Researcher: The target is a DUF4913 domain-containing protein from an unclassified Arthrobacter, possibly just one domain of it.

Its sequence: MVYSSAVEFFADLLAQSYVREVNEGAAYAWCPEWYKHPEALIRMEAIWRAWEHLRLEPALGISTWWLNHADPHMRTLMDKEGPFKKCAYDGHKTPAPGKTALPHKTPEAGIFD

The starting 81-residue minibinder: GKERALRRFMEANAEEYRRNRAELEEYARSILPESEESAEMIASAVRTILNYYYSRMKRYAEENGLEDKLEELKEFVRSLQ

What is the site like?

Modeller: It is mostly helical. The target's Val7, Tyr35, Pro38, Leu41 and Ile42 offer nonpolar surface, alongside charged Glu33, Lys36, Glu39, Glu45 and Arg49. The binder meets it with its first two helices. All structures and binding effects here are computed, not measured.

Researcher: With the start as the reference, what do the replacements Leu24Lys and Tyr53Leu do?

Modeller: They are predicted to impair binding severely. In the reference, the binder's Leu24, in helix 1, nestles against the target's Pro38, Leu41 and Ile42, while Tyr53, in helix 2, grazes Lys36. The candidate cannot be placed reliably. A charge on that nonpolar patch is a plausible cause, though the replacements aren't separated.

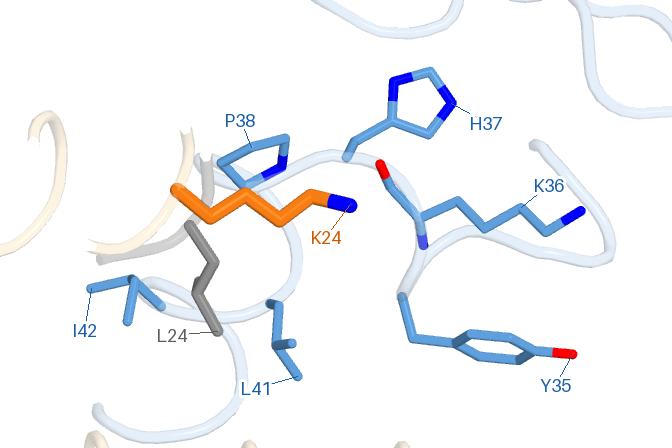
Leu24Lys laid onto the earlier pose near the target's Pro38, Leu41 and Ile42, with the old side chain gray, the new one orange and target residues blue. Dashes in these pictures mark polar contacts in a single prediction; only those that persist from model to model count as bonds in the text.

Researcher: What about Leu24Gln, Ala45Leu, Ile49Val and Tyr53Ser?

Modeller: Predicted affinity falls steeply, and the pose is uncertain. In helix 2, the binder's Ala45 normally lies against the target's Leu41 and Glu45, and Ile49 against Leu41. Polarity at 24, crowding at 45 or lost bulk at 49 could each disturb that packing.

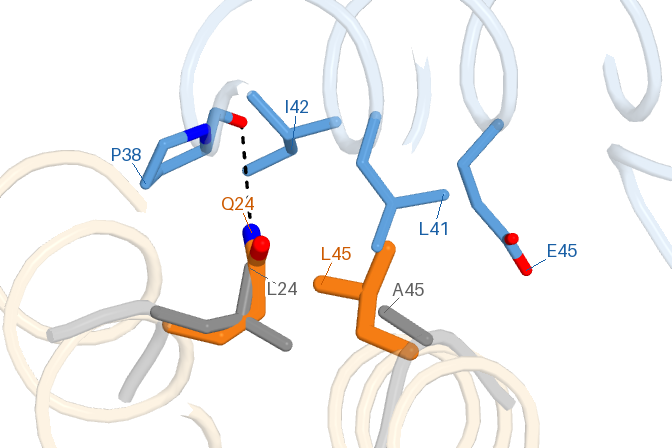
Leu24Gln and Ala45Leu with the target's Pro38, Leu41, Ile42 and Glu45.

Researcher: And Met41Gln alone?

Modeller: It is predicted to impair binding. The binder's Met41, in helix 2, rests against the target's Glu45 and Arg49; with glutamine, no dependable pose emerges. Methionine may suit the nonpolar stems of those side chains better than an amide does.

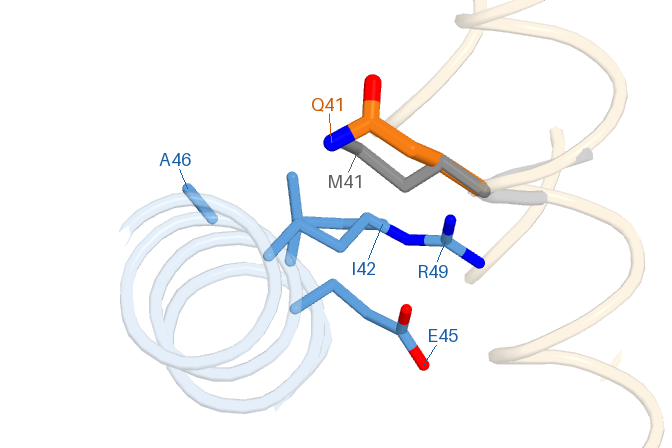
Met41Gln with the target's Ile42, Glu45, Ala46 and Arg49.

Researcher: What happens next door, with Glu40Gln?

Modeller: Predicted affinity holds steady. Either side chain only brushes the target's Arg49, so the charge seems to matter little. The binder's Met41 also reaches the target's Ala46, but the reference stays.

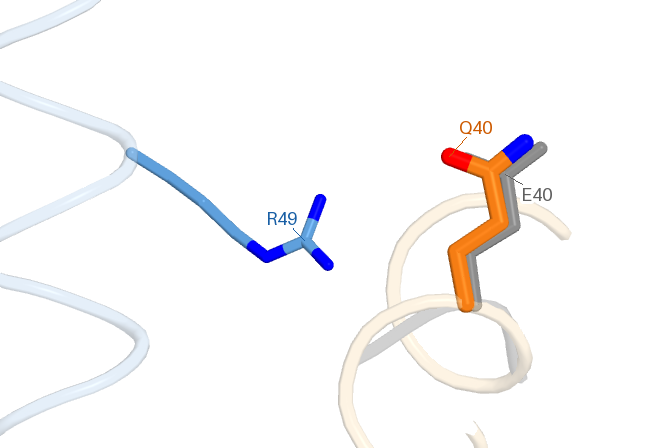
Glu40Gln beside the target's Arg49.

Researcher: How about Gly1Ser with Asn51Glu?

Modeller: Predicted binding is about the same. Neither the binder's N-terminus nor position 51 in helix 2 keeps contact with the target, before or after.

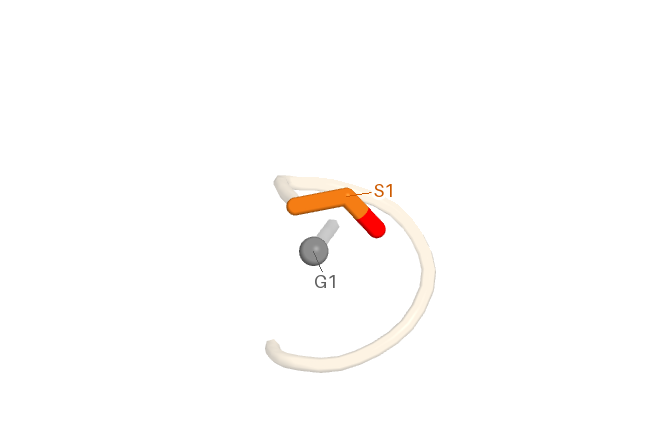
Gly1Ser, with no target residue close enough to draw.

Researcher: Take Met41Leu, Ile49Val, Glu63Arg and Val77Ile together.

Modeller: Predicted affinity falls, with no trustworthy pose. The binder's Glu63 and Val77 lie outside the interface, so suspicion rests on Met41 and Ile49. Branched leucine may fit the target's Glu45 and Arg49 poorly, or shorter valine may lose touch with Leu41.

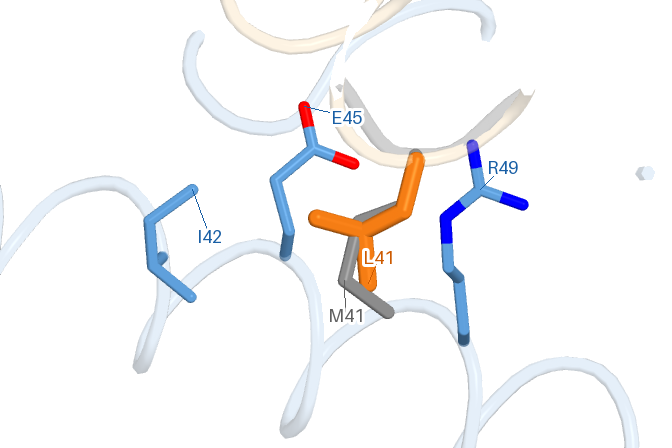
Met41Leu with the target's Ile42, Glu45 and Arg49.

Researcher: What if Asn51Glu comes with Tyr60Phe?

Modeller: Predicted affinity hardly moves. Neither helix 2 position engages the target in either form. The binder's Arg56 no longer sits near the target's like-charged Lys36, but with no evident benefit.

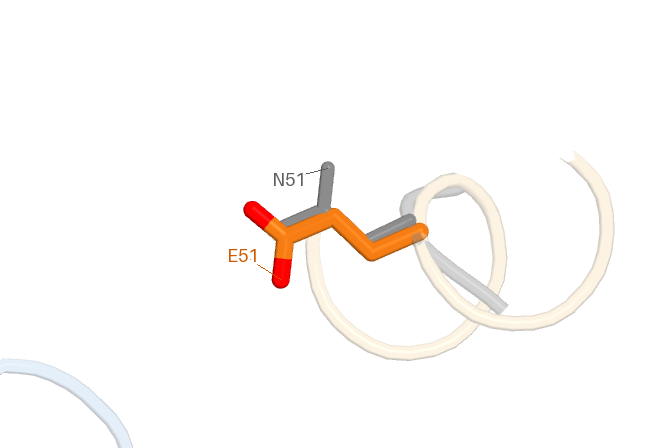
Asn51Glu, with no target residue within drawing range.

Researcher: And Glu23Val with Ile49Val?

Modeller: The pair is predicted to impair binding, and its placement is unclear. In the reference, the binder's Glu23, in helix 1, leans on the target's Pro38, and Ile49 on Leu41. Every candidate with Ile49Val has fared worse, suggesting that isoleucine's extra carbon matters, but that replacement never appears alone.

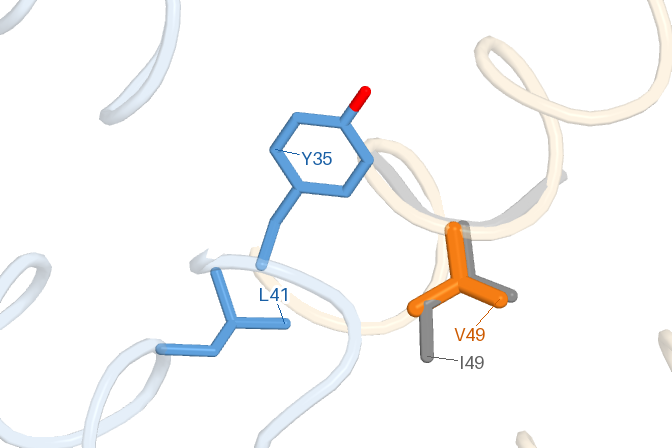
Ile49Val with the target's Tyr35 and Leu41.

Researcher: What do Asn13Glu, Ala39Arg, Val46Leu and Asn51Glu do?

Modeller: Predicted affinity rises, and this candidate becomes the reference. Position 13 is in helix 1 and the rest in helix 2, none in steady contact with the target before or after. The binder's Glu23 leaves the target's Pro38, and Arg56 loses its proximity to Lys36, as it did earlier without benefit. The contacts don't explain the gain. Steadier helices are conceivable, but no single replacement can take credit.

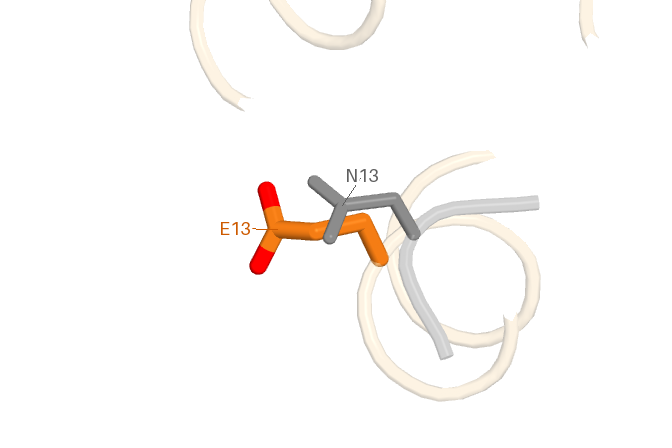
Asn13Glu, with no target residue near enough to show.

Researcher: On that reference, what about Asn20Leu?

Modeller: It is predicted to improve binding, so it is carried forward. Asparagine at this helix 1 position only skims the target's Lys36, whereas leucine settles against it. Lysine has a long hydrocarbon stem, which leucine probably covers better. The gain comes even though the binder's Thr48 loses the target's Tyr35, and Ile49 loses Leu41.

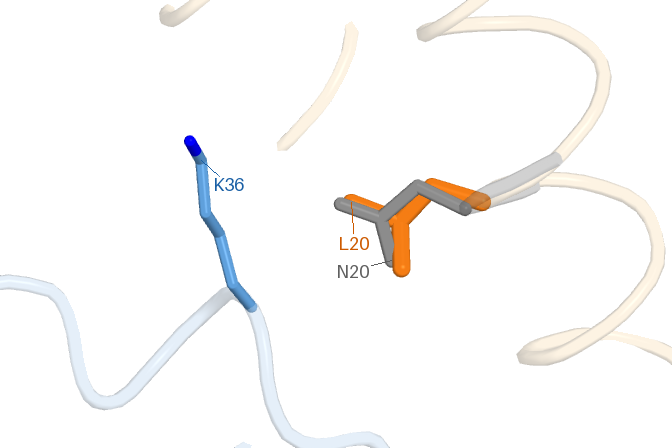
Asn20Leu beside the target's Lys36.

Researcher: What does Met41Gly do?

Modeller: Predicted affinity falls sharply. The binder's Met41 spans the target's Glu45, Ala46 and Arg49 in this reference, and the glycine candidate finds no convincing pose. Glycine removes the side chain and may also loosen the helix.

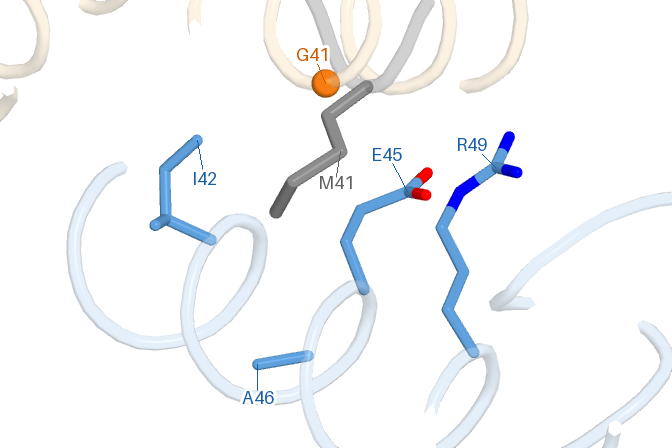
Met41Gly with the target's Ile42, Glu45, Ala46 and Arg49.

Researcher: And reversing a charge, with Arg56Glu?

Modeller: Predicted binding is essentially unchanged. Neither residue at this helix 2 position holds a target contact here, so the reference keeps arginine.

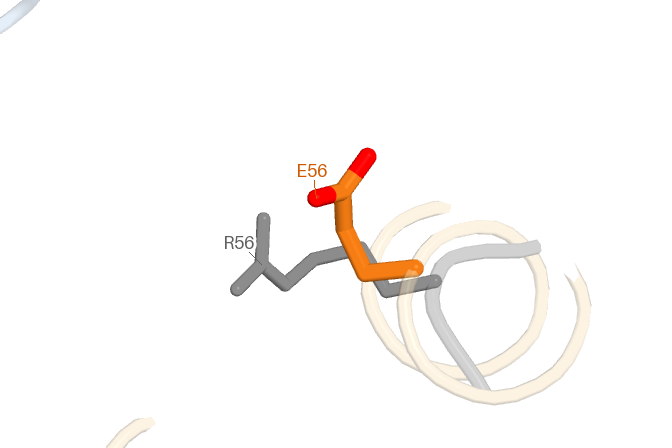
Arg56Glu, with no target residue close enough to appear.

Researcher: How does Ala61Ile fare?

Modeller: Predicted affinity stays level. The added bulk, farther along helix 2, meets the target no more than alanine does, and it isn't kept.

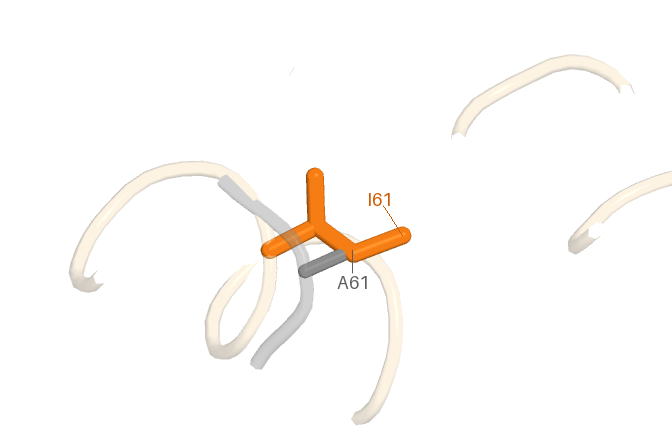
Ala61Ile, with no target residue in drawing range.

Researcher: What about Glu75Ala?

Modeller: It makes no real difference to predicted binding. This helix 3 position is off the interface with either side chain, and the reference stands.

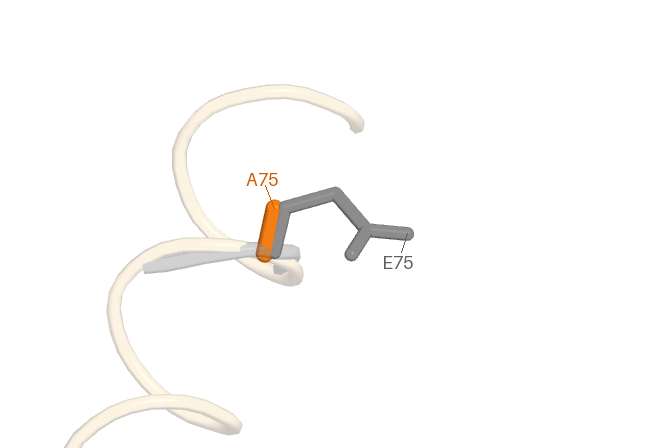
Glu75Ala, with no target residue near enough to draw.

Researcher: And Met41Glu?

Modeller: It is predicted to impair binding greatly. Glutamate keeps contact with the target's Arg49 but gives up Glu45 and Ala46. The binder's Glu40 loses a backbone hydrogen bond to Arg49, and Ala45 parts from the target's Glu45. Gained contacts, from the binder's Leu32 to Ile42 and Ile49 to Leu41, don't compensate. Repulsion from Glu45 may contribute, but neutral glutamine and glycine also fare worse, so lost methionine packing is the likelier common cause.

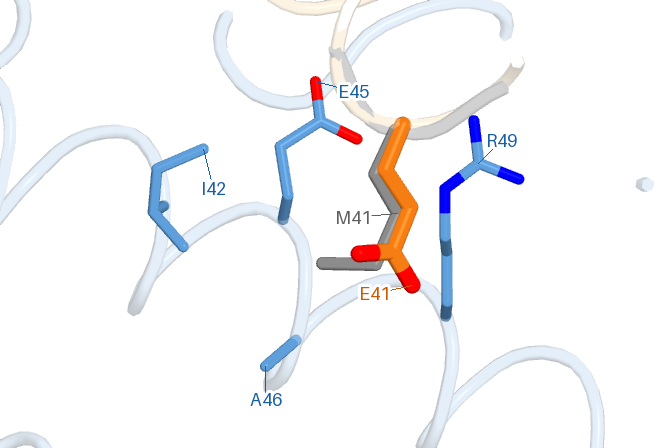
Met41Glu with the target's Ile42, Glu45, Ala46 and Arg49.

Researcher: What do Glu40Gln and Tyr53Lys do together?

Modeller: Predicted affinity rises, making this the reference. Position 40 trades its backbone hydrogen bond with the target's Arg49 for a glancing touch, and position 53 loses its faint contact with Lys36. Meanwhile the binder's Glu16 comes against Lys36 and forms a salt bridge, and Thr48 reaches the target's Trp34. The binder's Ala28 leaves Ile42, and Tyr52 gives up both Lys36 and its hydrogen bond to Glu33. The benefit may come from this rearrangement. Glu40Gln alone was neutral, which points toward Tyr53Lys, but that was on a different reference.

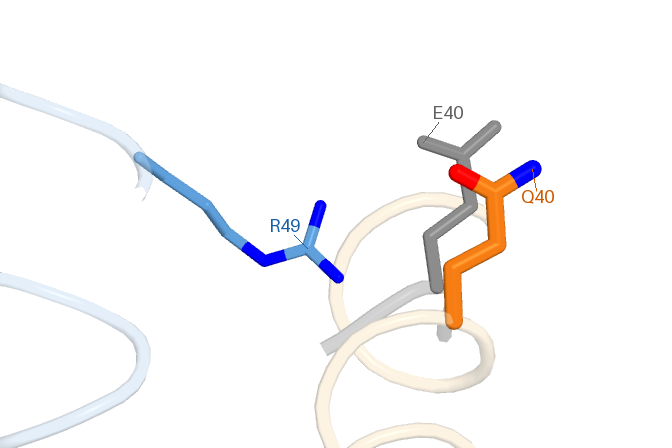
Glu40Gln next to the target's Arg49.

Researcher: Which design is best overall?

Modeller: That last candidate, carrying Asn13Glu, Asn20Leu, Ala39Arg, Glu40Gln, Val46Leu, Asn51Glu and Tyr53Lys. Its predicted binding is far better than the start's, and its interface is modelled with confidence.

Its sequence: GKERALRRFMEAEAEEYRRLRAELEEYARSILPESEESRQMIASALRTILEYKYSRMKRYAEENGLEDKLEELKEFVRSLQ

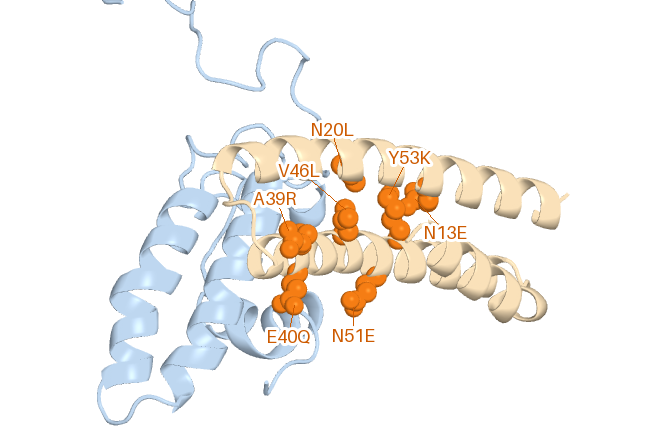
The whole final complex, target pale blue and binder pale orange, with side chains that differ from the start as orange spheres.

Researcher: So what does this target want from a binder?

Modeller: The predictions favor nonpolar cover for the target's Pro38, Leu41 and Ile42, supplied by the binder's Leu24, Tyr27, Leu32, Ala45 and Ile49. They also favor hydrophobic side chains against the target's long charged residues: methionine at 41 against Glu45 and Arg49, and leucine at 20 against Lys36. Those two preferences have the clearest support, from single replacements.

In the final model, the binder's Thr48, Glu51 and Tyr52 gather around the target's Val7, with Tyr52 also meeting Trp34 and Tyr35. Polar contacts complete the interface: salt bridges from the binder's Glu16 to Lys36 and Arg56 to Glu33, and hydrogen bonds from Ser44 and the Ala45 backbone to Glu45, Tyr52 to Trp34, and Arg47 to the Ser4 backbone. Their individual worth is not established.

The predictions argue against glutamine, glutamate or glycine at binder position 41. More tentatively, since these came with other replacements, they disfavor polar residues at 24, leucine at 41 or 45, and valine at 23 or 49.